Student: The target is a phasin family protein from Pseudomonadota, with this sequence: MEHIDNKHTRHKKEIGMSDNLLGNIPDQAKNAFDSMNKINQVIVANLQKVAEFQMNAVKSYAELTMNQVKTISDVRDVDSLKALGTGQAAFVNDLTQKIMDDFKALNGIGVEFKDEVEKVINEAKDGATESAEK

The starting minibinder is: SDDDDDERLAIAARLLERAAKIAFSRLFRQMARNAPGNGDDARFNALQLRSLYRFVTSVFRSPIRFLRRRR

Modelled complex:
């Protein structure tokens, strides 16, 4: 009858420990793969933002160009020539500000990209720590 | 006449390019005054601004060159 206590079979305990080890390995691999996929998505989103910025920039500079070409093409006399000269100085000032704003916007897209990559990396670190503590 | 219109478009192209040169010269000088001693960041910013210069001048030339070639 003491053979009923052989139900404490140590082998089930060993199987349980193997299950814990196998569970940890798939979770760690899954977390690494998920982080790589998230970084890939961040890269694609950044490329889309850069492409959209470039398309909007082409439109903006083309509009400025067409407006200035019209003004220059309408010069007929001394008065319209004088107006062109005055308007040209204002155009250079506006162009300088627009180029600075576009340069800053492009740099802002780069900072956002860096921040999103860091966020994914930090989330991966937190997930790895959680898995190790479980 | 068509010859006078072509001359006005040529003058327009010169004025647009000069405006771009003045604007970018101001920004390059501003960047040079504000640049730290870090060569890599300053070099990257200068390359970006040069790329914008080529982009803007290409846009400024395209409608005028297109109109001239249509004749």

Where does it sit?

Tutor: Its two helices lie along a largely hydrophobic, helical surface that includes target Y61, I72, F91, L95, I99 and F103. Every structure and effect here is a prediction, and none comes from measurement. Each step is compared with the reference, the best design so far.

Student: What does the binder mutation F55M do, in helix 2?

Tutor: Predicted binding is essentially unchanged. Methionine keeps the ring's contacts with target V58 and Y61 and trades A57 for Q54, while binder L52 reaches target F53. The starting design remains the reference.

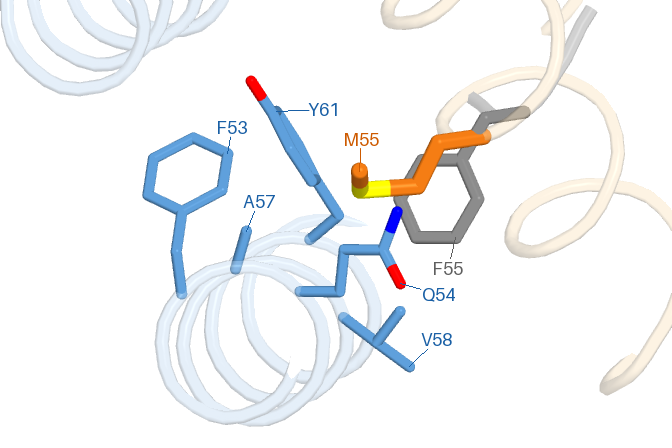
F55M, with the old side chain gray, the new one orange, and target F53, Q54, A57, V58 and Y61 blue. These views use one predicted model apiece and draw its polar contacts as dashes; some don't hold up in repeat predictions, and the text doesn't count them.

Student: And L9H with I22F, in helix 1?

Tutor: The pair scores below the reference and is dropped. H9 sits more closely against target V69, and position 22 moves from target V92 to T96. Binder L15 loses its backbone hydrogen bond to target Q88, but neither mutation can be blamed alone.

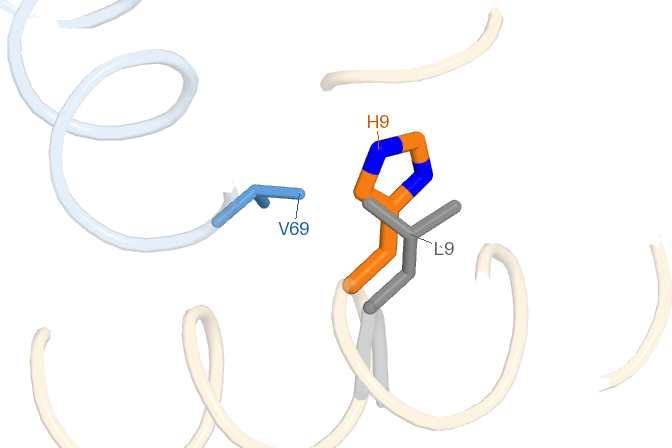
L9H beside target V69, with the old binder laid onto the new pose.

Student: What about F55R?

Tutor: Predicted affinity is far lower. Arginine hydrogen-bonds to target Q54 but leaves A57, V58 and Y61. Since methionine is tolerated, this patch probably needs hydrophobic cover, aromatic or not.

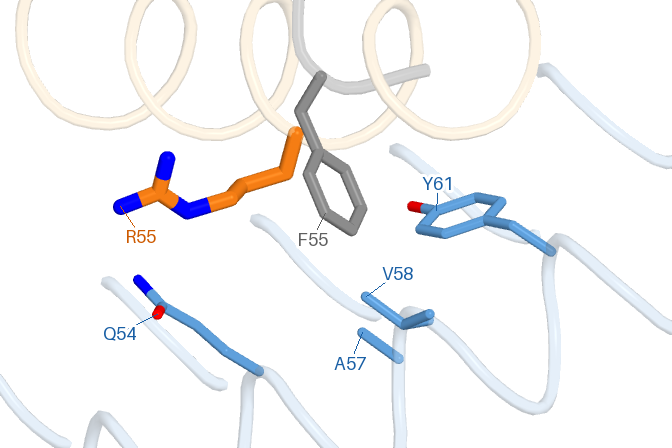
F55R with target Q54, A57, V58 and Y61.

Student: And A12Q, in helix 1?

Tutor: It scores level with the reference, so alanine stays. Glutamine still touches target I72 and adds a hydrogen bond to S73, which may merely replace one with water.

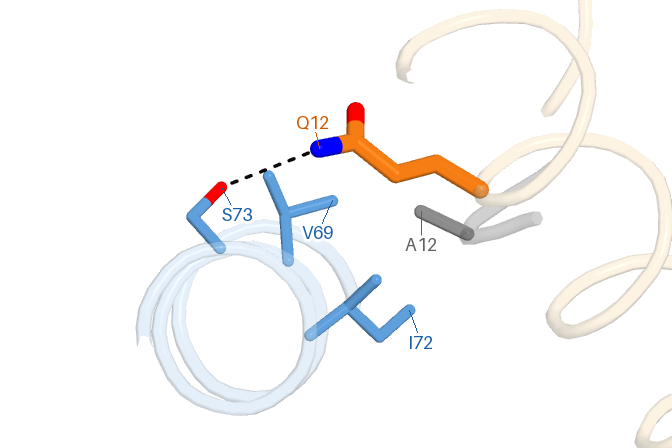
A12Q with target V69, I72 and S73.

Student: How do I11L and Q48L fare, one in each helix?

Tutor: Predicted binding is improved, making this the new reference. L11 meets target V69 and I72, where isoleucine had no stable contact. L48 keeps target F103 and adds L106 and N107. Both plausibly bury more hydrophobic surface, though their contributions cannot be separated.

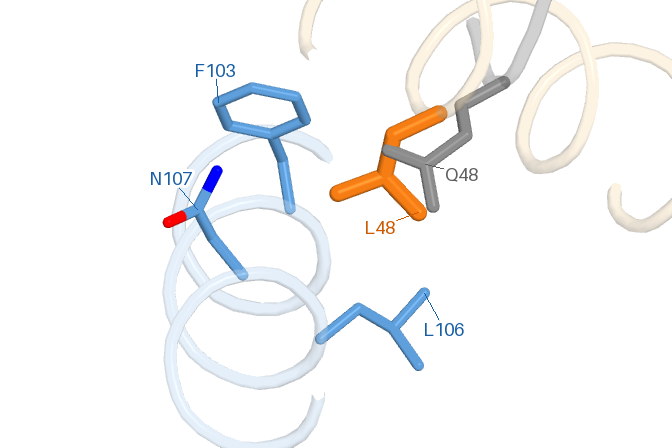
Q48L with target F103, L106 and N107.

Student: What about L15F in helix 1 with N45Q in helix 2?

Tutor: Predicted affinity is about the same, and neither is kept. F15 retains target Q68 and F91 while exchanging I72 for Q88. Q45 stays against target F103 but lacks asparagine's hydrogen bond to N107.

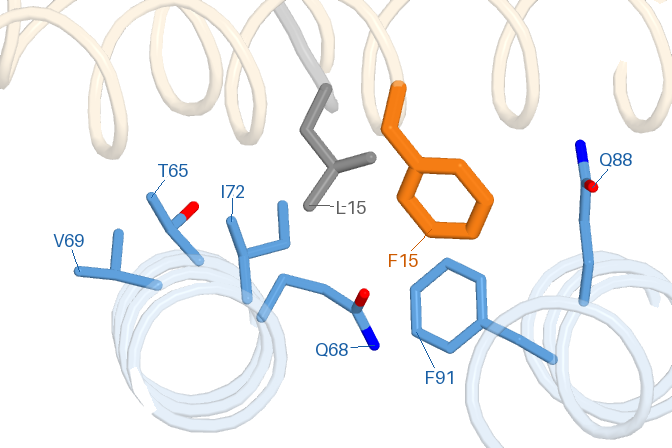
L15F with target Q68, I72, Q88 and F91.

Student: And F24L, in helix 1?

Tutor: It scores far below the reference. Phenylalanine rests against target I99, whereas with leucine the binder cannot be placed reliably. The ring may support the binding arrangement, but there are no trustworthy new contacts to compare.

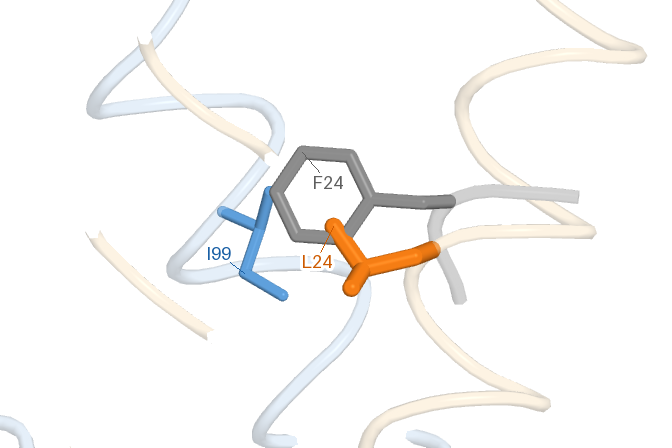
F24L beside target I99.

Student: What does I22W do?

Tutor: Predicted binding is sharply reduced. Both side chains touch target V92, so the contacts do not explain it. A bulky ring may fit poorly here, which would also agree with the step containing I22F.

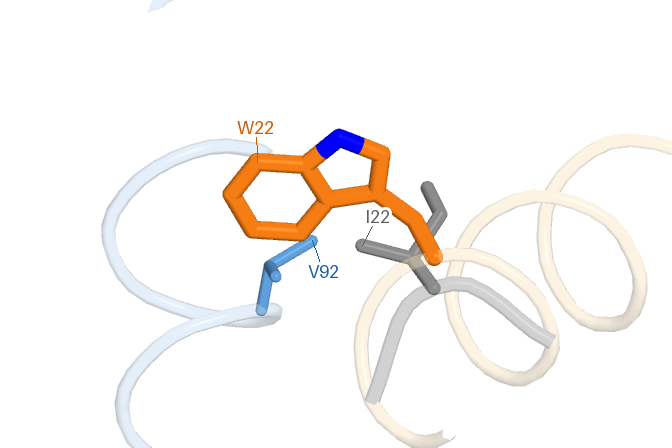
I22W beside target V92.

Student: And L15F by itself?

Tutor: Predicted binding is about unchanged. Leucine lies against target Q68, I72 and F91, while the ring only grazes Q68 and Q88. New contacts from binder R8 and L9 may compensate.

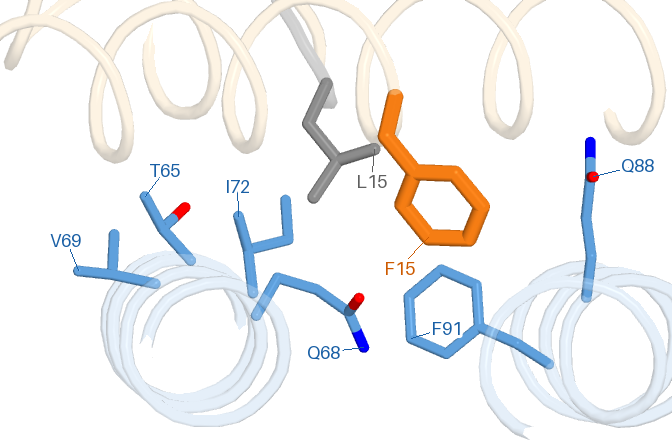
L15F with target Q68, I72, Q88 and F91.

Student: What about K21R, in helix 1?

Tutor: It scores alongside the reference. Both residues are positively charged, and neither engages the target consistently.

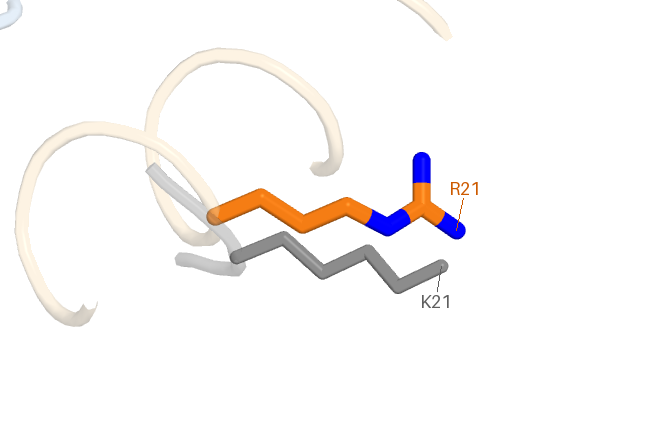
K21R, with no target residue near enough to draw.

Student: And L15Y?

Tutor: Predicted affinity holds steady. Tyrosine keeps target Q68, I72 and F91, adds Q88, and hydrogen-bonds to Q68. This position seems to accept rings without benefiting, so leucine stays.

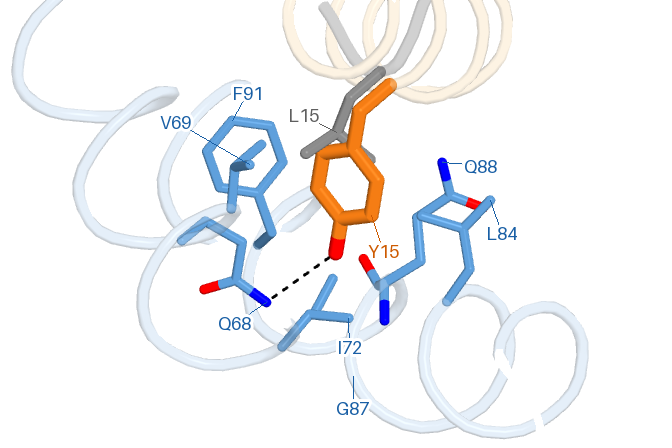
L15Y with target Q68, I72, Q88 and F91.

Student: What happens with A20L and A23F, both in helix 1?

Tutor: Together they are predicted to diminish binding greatly. A20 only brushes target L95, and A23 sits against T96. The mutant has no dependable placement, perhaps because larger side chains crowd the helices apart, though either could be responsible.

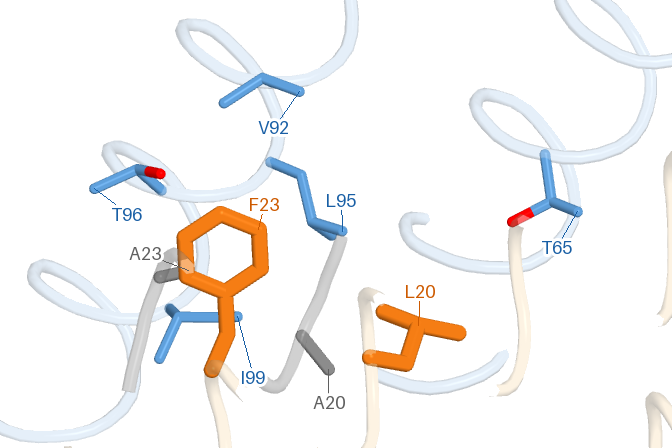
A20L and A23F with target T65, V92, L95, T96 and I99.

Student: And L52Y, in helix 2?

Tutor: Predicted affinity is much lower. Tyrosine keeps leucine's target neighbours D102 and F103, adds F53, I99 and L106, and hydrogen-bonds to Y61 and D102. However, binder N45, F55 and F60 lose target F103, Y61 and T65, respectively. Fitting the ring in may cost more than its contacts return.

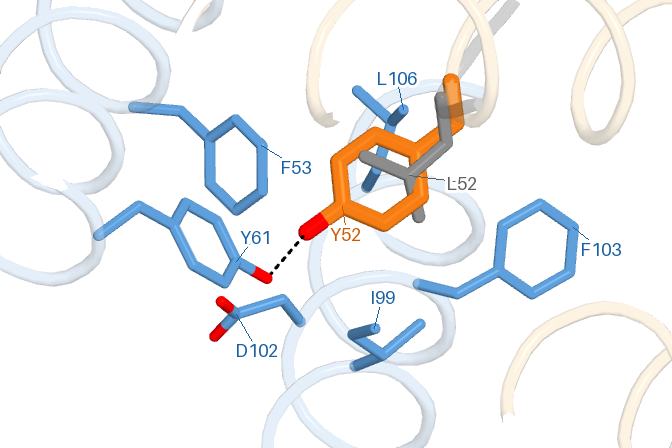
L52Y with target F53, Y61, I99, D102, F103 and L106.

Student: How about L16F, in helix 1, with F55A?

Tutor: That scores far below the reference. F16 adds target Y61 and F91 to leucine's contact with L95, but A55 gives up target Q54, A57 and Y61 and hardly reaches V58. Uncovering that patch is a plausible cause, as with F55R, though this pair does not isolate it.

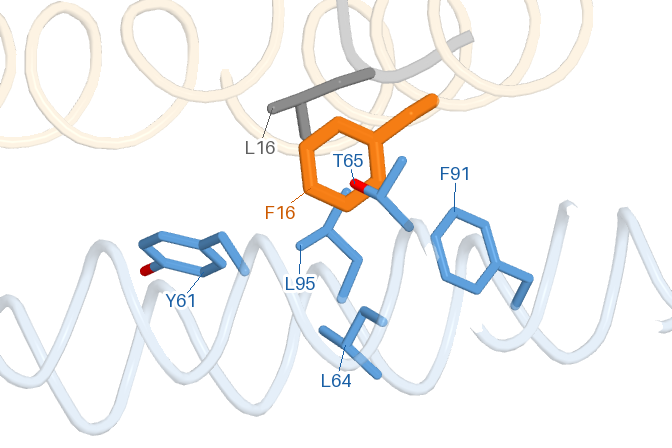
L16F with target Y61, L64, T65, F91 and L95.

Student: And P63V, in helix 2?

Tutor: It is predicted to boost binding, and joins L11 and L48 in the reference. Proline had no stable contact in the previous reference, whereas valine nestles against target A62, T65 and M66. Binder F60 also gains target F91. Besides adding hydrophobic contact, valine restores a backbone NH, which may steady the helix.

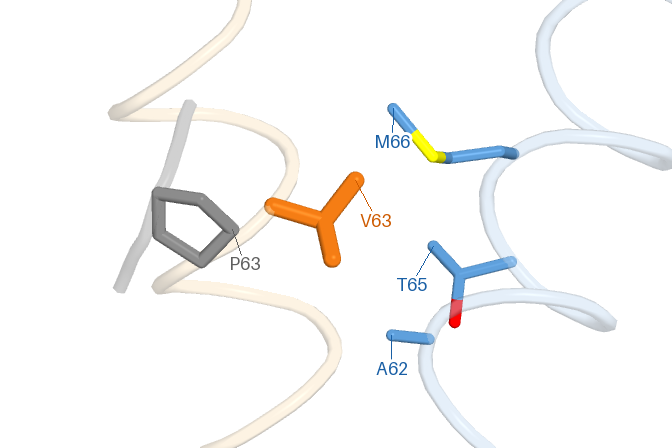
P63V with target A62, T65 and M66, the old binder laid onto the new pose.

Student: What does L52I do?

Tutor: Predicted binding is effectively unchanged, so leucine stays. Isoleucine keeps target F103 and L106 and gains I99, which binder F24 loses. An aliphatic side chain of this size apparently fits better than tyrosine.

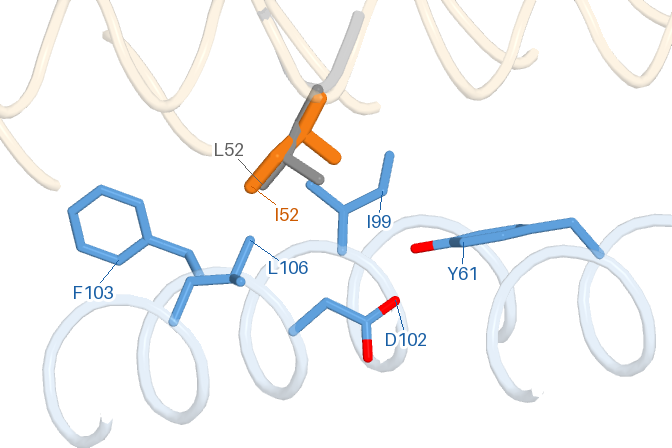
L52I with target I99, F103 and L106.

Student: And F24L combined with F44R, in helix 2?

Tutor: Predicted binding is reduced. Position 24 moves from target I99 to T96 and M100, and position 44 loses its faint contact with target N107. The binder shifts, and its R8 loses hydrogen bonds to the target backbone at S73 and V75. F24L is suspect from its earlier result, but the part F44R plays is unclear.

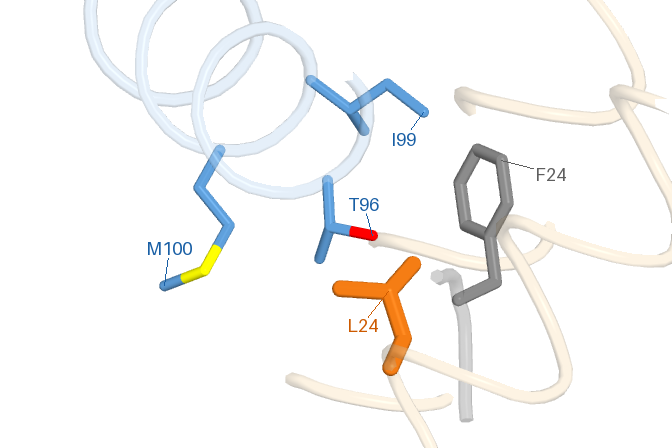
F24L with target T96, I99 and M100.

Student: What about D41E, in helix 2?

Tutor: It scores about the same as the reference. The charge is conserved, and neither side chain makes lasting contact with the target.

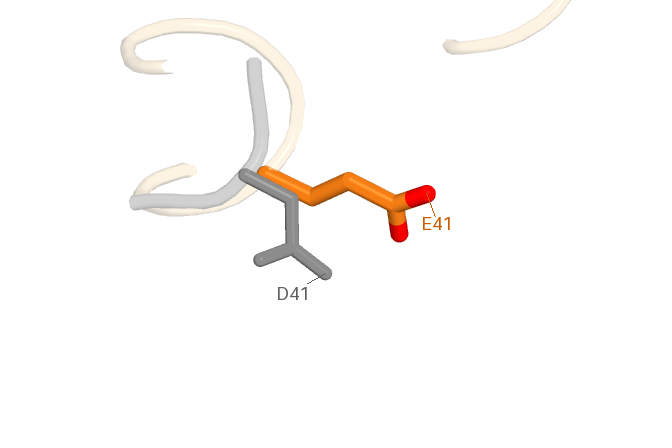
D41E, with no target residue near enough to draw.

Student: And L16V with A23R?

Tutor: Predicted affinity is far lower. V16 keeps target Q68 and F91 but trades T65 for V69. R23 exchanges target L95 for V92 and hydrogen-bonds to T96, while binder L11 and A19 lose target I72 and F91, respectively. Position 23 may have little room, although it is never mutated alone.

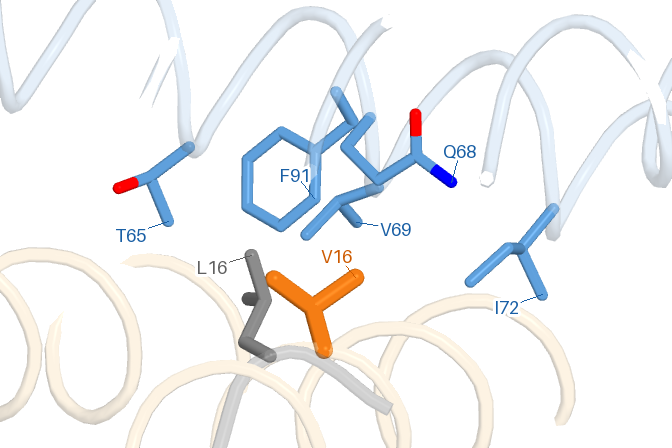
L16V with target T65, Q68, V69, I72 and F91.

Student: Which design is best overall?

Tutor: The one carrying I11L, Q48L and P63V. It scores far above the start, and its interface is predicted with confidence. Its sequence is: SDDDDDERLALAARLLERAAKIAFSRLFRQMARNAPGNGDDARFNALLLRSLYRFVTSVFRSVIRFLRRRR

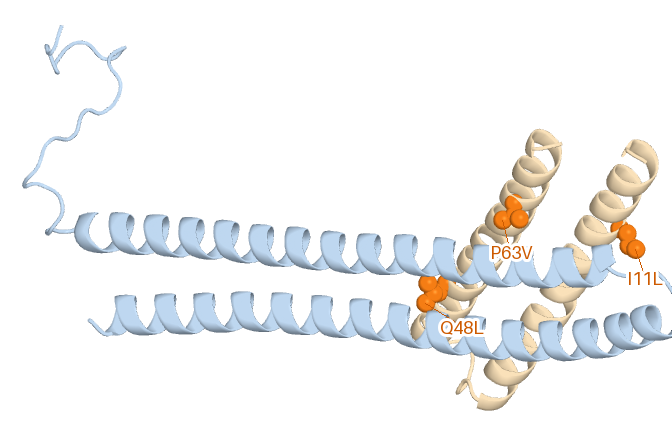
The final complex, with the target pale blue, the binder pale orange, and side chains that differ from the start as orange spheres.

Student: So what does this target want from a binder?

Tutor: The predictions favor well-fitted hydrophobic side chains along both helices. In binder helix 1, L11, A12 and L15 cover target I72, L16 and A19 meet target F91, I22 meets target V92, and aromatic F24 joins L27 at target I99. Binder R8 and R26 add hydrogen bonds near either end.

In helix 2, they favor aliphatic residues at 48 and 52 against target F103 and L106, phenylalanine or methionine at 55 over target V58 and Y61, and valine at 63 beside target A62, T65 and M66.

They disfavor arginine at binder position 55, tyrosine at 52, tryptophan at 22 and leucine at 24. Paired mutations also caution, less firmly, against enlarging A23 or cutting F55 down to alanine. Extra hydrogen bonds alone bring no predicted gain in these steps, so preserving the hydrophobic fit comes first.